# Mutations in a minibinder against a flavodoxin-like protein

The target was a flavodoxin-like domain-containing protein from Actinomycetes.

Target sequence: MRALVVVESVFGNTRRIAEEVARGLAHGLGESGQVRVADVGDAGDPLGGVDLLVVGGPTHAFAMTRMSTRRNAAEQAGGGAQPAETGLREWLATLAEAPMDVRAAAFDTRVDRPRLPGSAAAGAARRLRRLGYDLVARPETFRVSGTQGPLCEGELGRARAWAPASPAPPPPPPAPPERAERRRPDRGSNDP

Starting binder sequence: EMTLEELEFYLKNYSDELKEVRPELEELKNKDEEEYKEDKKEYDSAMAQYEKFKKQEKKMKSQ

All structures and binding effects described here were predicted by computation, and none was measured.

## V21T

In the binder's first helix, V21 rested against R66, a loop residue of the target. Its mutation to threonine was predicted to be beneficial, and this design became the parent. T21 formed a hydrogen bond with R66, suggesting that a hydroxyl suited the arginine better than a methyl group did. The binder's second helix also gained salt bridges to target R126 and R130, so the benefit may not have been wholly local.

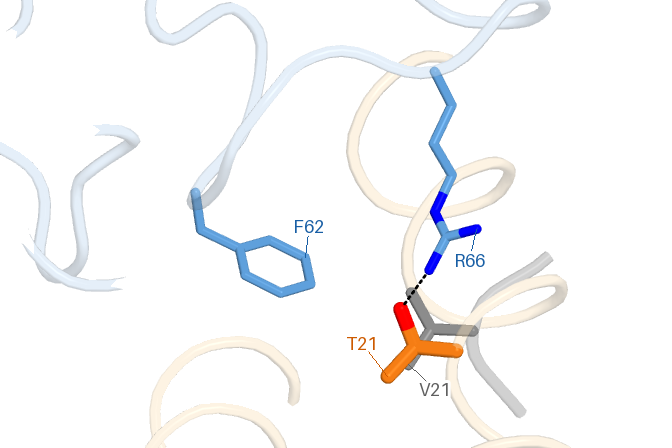
V21T beside target F62 and R66, with the old side chain in gray, the new one in orange and target residues in blue. The close-ups each come from a single predicted structure, whose polar contacts are dashed; the text goes by what most predictions agree on, which may be fewer bonds.

## E17Q

Binder E17, one turn earlier, lay against target F62 and R66 and formed salt bridges with R66 and R89. E17Q was predicted to be strongly deleterious. The binder shifted, and Q17 met target H60, A61 and T69, hydrogen bonding to the A61 backbone. Binder F9 and K12 lost contact with target N72. The amide may have favored a new partner at the expense of the helix's placement.

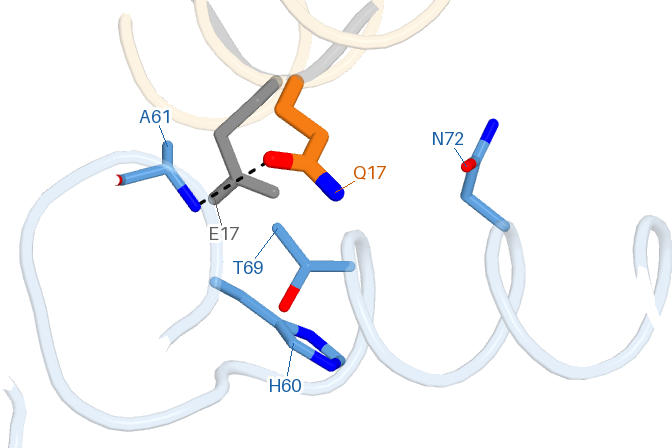
E17Q with target H60, A61, T69 and N72, the old binder superimposed on the new pose.

## Y14F and A46V

Binder Y14 touched target A61 and F62, while A46, in the second helix, met F62 as well. Together, Y14F and A46V were predicted to be strongly deleterious. F14 contacted target A61 and L116 but left F62. V46 still touched F62, whereas binder E42 no longer did. The branched valine may have crowded this ring, although the design could not separate the two mutations.

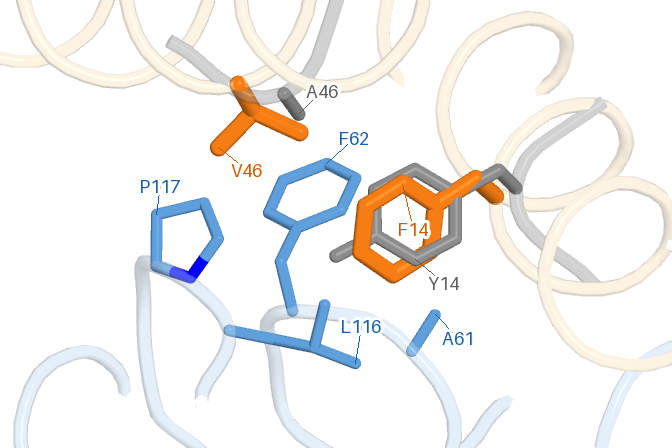
Y14F and A46V near target A61, F62, L116 and P117.

## F9K

The ring of binder F9 covered N72, A73 and Q76 on a target helix. Lysine in its place was predicted to be highly deleterious. K9 reached only Q76, and binder K12 also lost N72. A flexible, charged chain was probably a poor substitute for a broad ring lying along the helix.

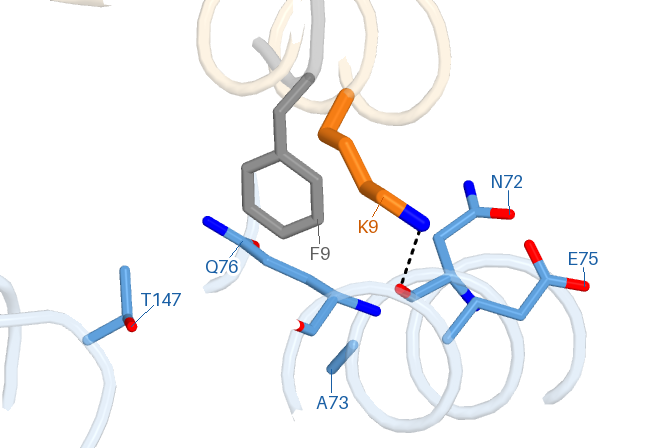
F9K with target N72, A73, E75, Q76 and T147.

## Y10D and E38D

Binder Y10 sat against the target loop residues P114 and L116. In the second helix, E38 touched target R126 and formed a salt bridge with R130. The combination of Y10D and E38D was predicted to be strongly deleterious. D38 paired with both arginines, but D10 retained only P114, the binder shifted, and its F9 left target N72 and A73. Loss of the aromatic ring seemed the likelier cause, though neither mutation was isolated here.

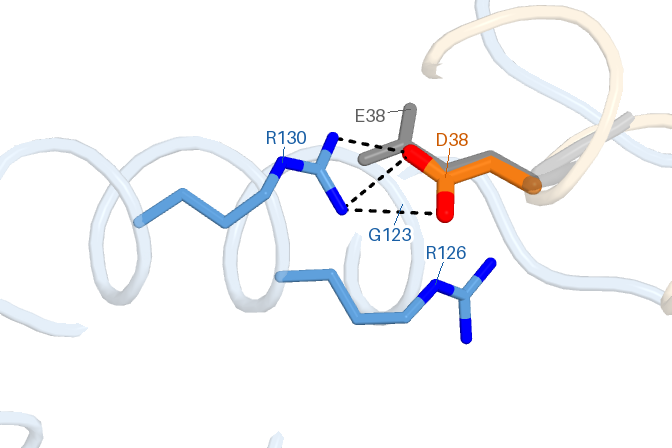
E38D with target G123, R126 and R130, the old binder superimposed on the new pose.

## D16L

In the first helix, binder D16 touched target S68 and hydrogen bonded to N72. D16L was predicted to be beneficial and was carried forward into the new parent. Leucine gave up the hydrogen bond but lay across target S68 and T69. Covering these small, uncharged residues was apparently worth more than the polar contact, and leucine's preference for helices may also have helped.

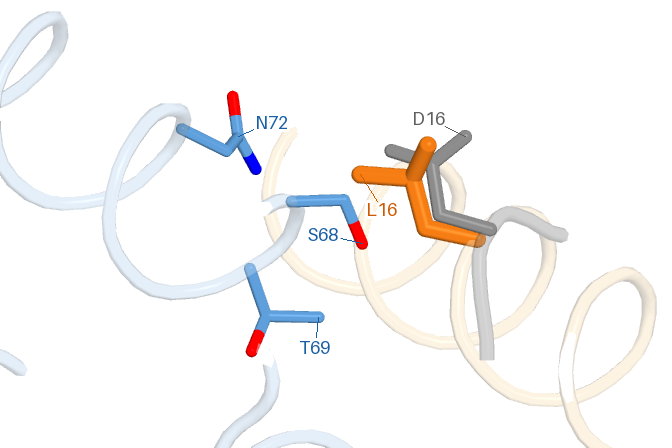
D16L beside target S68, T69 and N72.

## E17W

In this parent, binder E17 contacted target F62, A63 and R66 and kept its salt bridges to R66 and R89. Tryptophan at this position was predicted to be highly deleterious. W17 touched target A61, A63 and R66, but both it and the neighboring binder L18 were out of contact with F62. The large indole probably disturbed the fit of the helix against this loop.

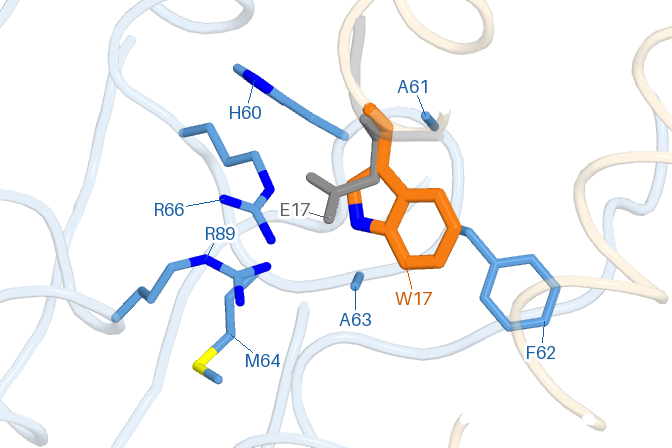
E17W with target H60, A61, F62, A63, M64, R66 and R89.

## N13Q and A46G

Binder N13 touched target A61 and T69 and hydrogen bonded to N72, while binder A46 lay against target F62. The design combining N13Q and A46G was predicted to be beneficial and became the parent. Q13 kept the bond to N72, lay along T69 and N72, and added a hydrogen bond to the T69 backbone. G46 only grazed F62. Glutamine's longer reach, extra room for F62, or both could have accounted for the gain.

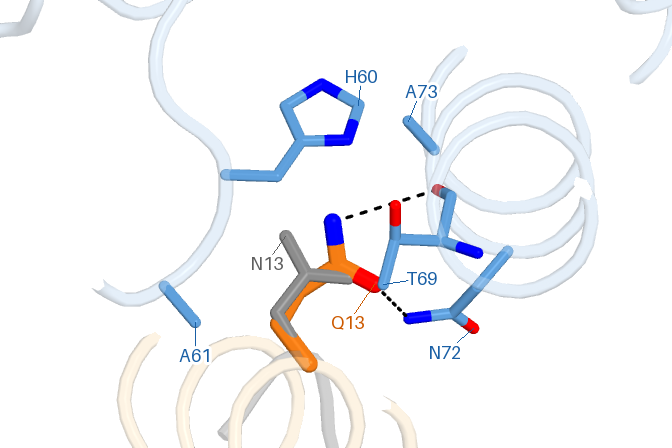
N13Q with target H60, A61, T69, N72 and A73.

## F9L

Binder F9 still spanned target N72, A73 and Q76. The mutation F9L was predicted to be deleterious. Like lysine before it, leucine retained only Q76, although the penalty was smaller. Hydrophobicity alone therefore seemed insufficient, and the breadth of the phenyl ring probably mattered.

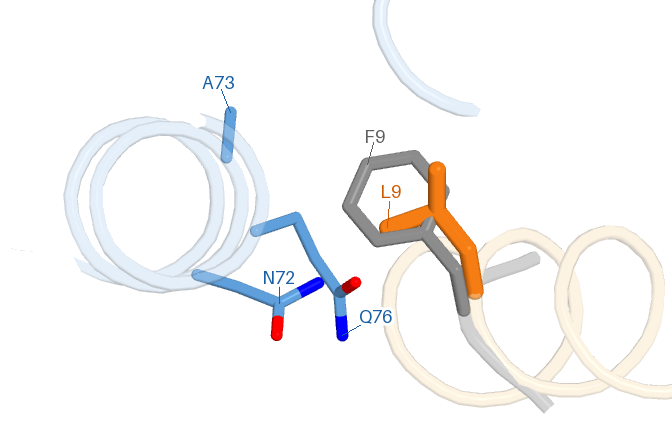
F9L beside target N72, A73 and Q76.

## Y10F

Binder Y10 now contacted just P114 on the target. Removing its hydroxyl through Y10F was predicted to be neutral, and the parent was retained. F10 stayed against P114 and also reached target V111, on a strand. The ring appeared to supply what this nonpolar patch needed without help from the hydroxyl.

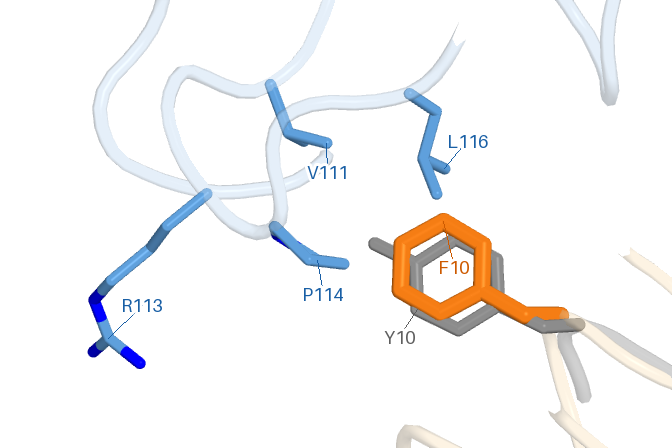
Y10F with target V111, R113, P114 and L116.

## E5K and E17A

Near the start of the first helix, binder E5 hydrogen bonded to target Q76. Binder E17 touched target F62 and paired with R66 and R89. E5K and E17A together were predicted to be neutral and were not adopted. K5 made little contact with Q76, A17 touched only F62, and binder Y14 gained a hydrogen bond to the target's A61 backbone.

Unless the mutations offset each other, the salt bridges of E17 were dispensable. The penalties for glutamine and tryptophan thus more likely reflected what those side chains introduced than the charge they removed.

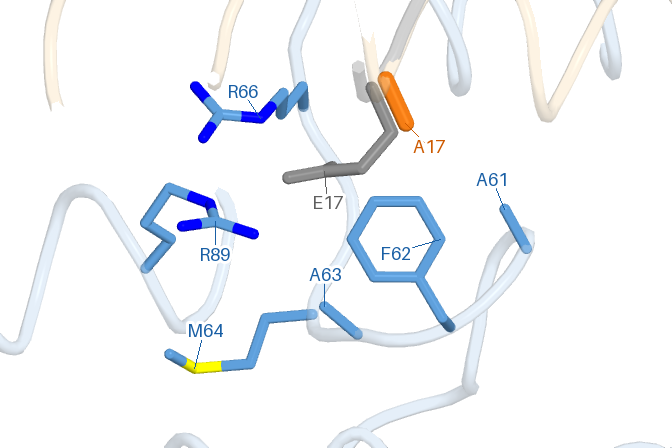
E17A with target A61, F62, A63, M64, R66 and R89.

## Y14F

Binder Y14, still against target A61 and F62, was next changed to phenylalanine alone. This mutation was predicted to be neutral, leaving the parent unchanged. F14 preserved both contacts and added target L116, so the hydroxyl seemed unnecessary. The result pointed to A46V as the source of the earlier paired penalty, although the parent had since changed, including at position 46.

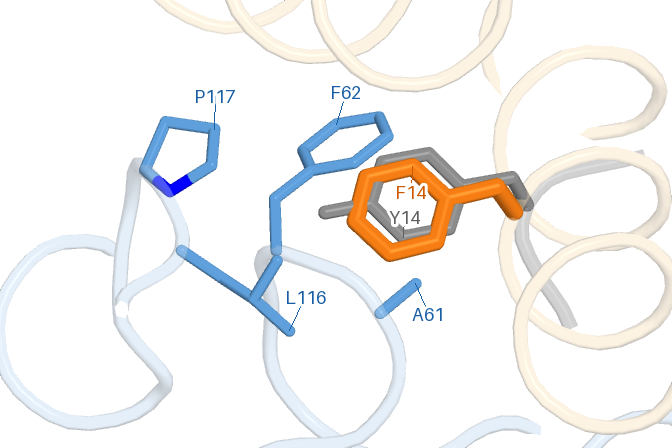
Y14F near target A61, F62, L116 and P117.

## Q13H

Binder Q13 hydrogen bonded to target N72 and to the backbone of T69. Histidine here was predicted to be deleterious. H13 maintained the bond to N72 and touched target H60 and T69, but lacked the backbone bond. The rigid ring probably could not place a donor where the flexible glutamine had.

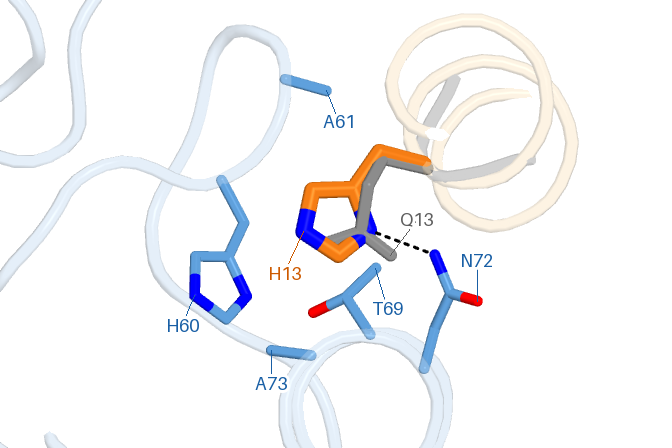
Q13H with target H60, A61, T69, N72 and A73.

## E20R

Binder E20, in the first helix, formed a salt bridge with target R66 and a hydrogen bond with S68. Reversing its charge through E20R was predicted to be strongly deleterious. R20 lost both interactions while remaining against R66. Repulsion between the adjacent positive charges probably compounded the loss.

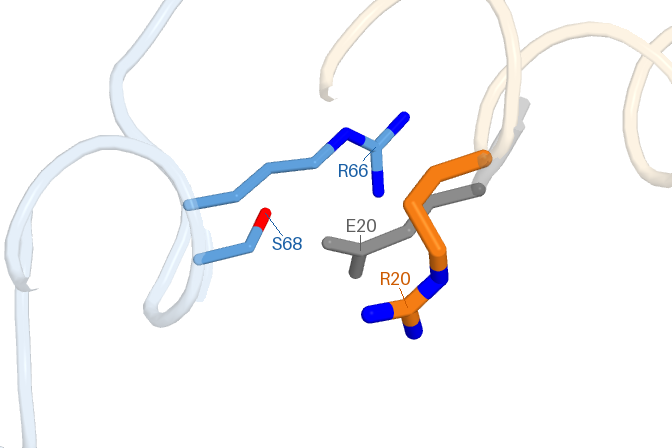
E20R beside target R66 and S68.

## Y10D

Binder Y10, resting on target P114, was then mutated to aspartate with no accompanying change. The effect was predicted to be highly deleterious. The binder adopted a different pose, in which D10 touched P114 and formed a salt bridge with target R113. That ion pair evidently did not make up for the ring. Since phenylalanine had been tolerated, aromatic contact with the proline probably helped to position the binder.

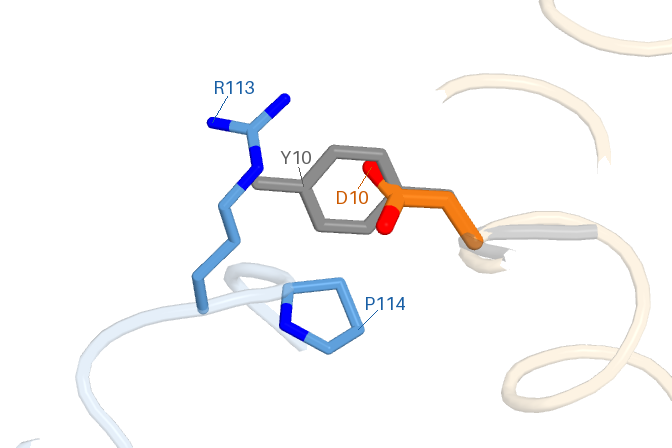
Y10D with target R113 and P114, the old binder superimposed on the new pose.

## T21S

Binder T21 hydrogen bonded to target R66. T21S was predicted to be neutral, and threonine was kept. S21 scarcely reached R66, which implied that this hydrogen bond was not essential. The contacts therefore did not fully explain the earlier advantage over valine, and a small polar residue may simply have suited the charged surroundings.

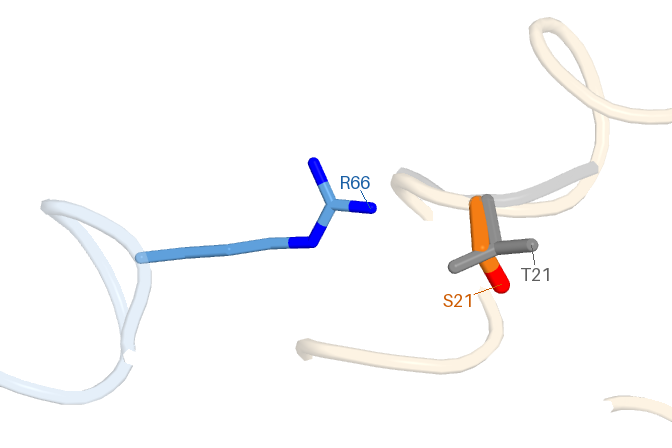
T21S beside target R66.

## E5Q

The carboxylate of binder E5 hydrogen bonded to target Q76. Its conversion to an amide, E5Q, was predicted to be neutral and was not carried forward. Like the earlier lysine, Q5 had only marginal contact with Q76, suggesting that this peripheral bond contributed little.

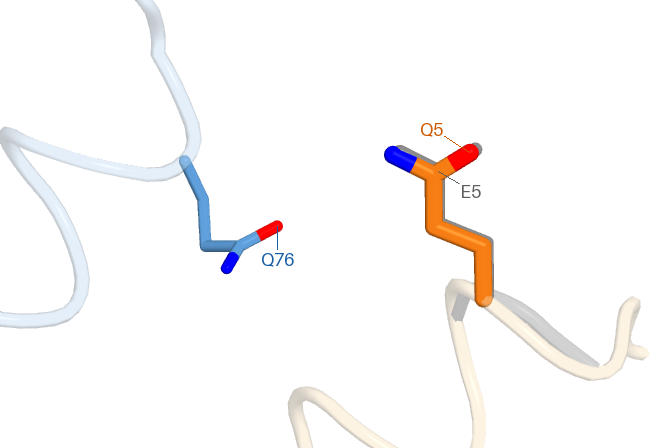
E5Q beside target Q76.

## The resulting design

The best design carried N13Q, D16L, V21T and A46G. It was predicted to be a large improvement on the starting binder, and its interface was modelled with confidence.

Final binder sequence: EMTLEELEFYLKQYSLELKETRPELEELKNKDEEEYKEDKKEYDSGMAQYEKFKKQEKKMKSQ

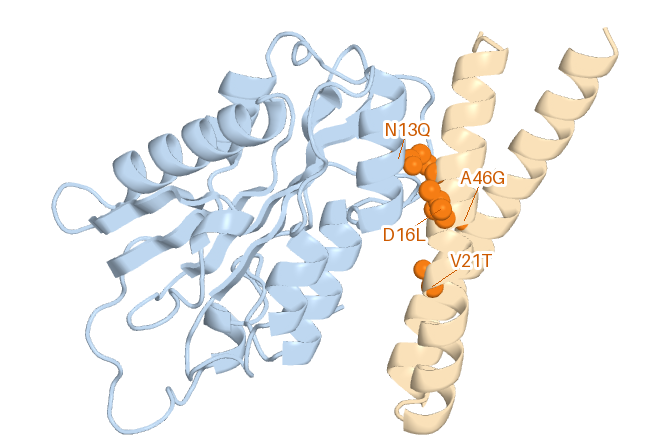
The whole final complex, with the target in pale blue, the binder in pale orange and the side chains that differ from the start as orange spheres.

## What the target favors in a binder

The predictions favored a first helix anchored by aromatic rings. Binder position 9 preferred phenylalanine across target N72, A73 and Q76, while position 10 accepted tyrosine or phenylalanine against target P114. Either ring also served at position 14, beside target A61 and F62. Along the target helix bearing S68, T69 and N72, leucine was favored at binder position 16, and glutamine, able to reach the backbone, at position 13.

Near target R66, the predictions favored an acid at binder position 20 and a small polar residue at 21. Position 17 accommodated glutamate or, in a paired mutation, alanine, and position 5 was permissive. In the second helix, binder E35, E38, D39 and E42 complemented the target's R126, R129 and R130 patch, though their individual importance was not established. Position 46, facing target F62, appeared best kept small.

The changes to avoid, according to the predictions, were lysine or leucine at binder position 9, aspartate at 10, histidine at 13, glutamine or tryptophan at 17, a positive charge at 20, and probably valine at 46.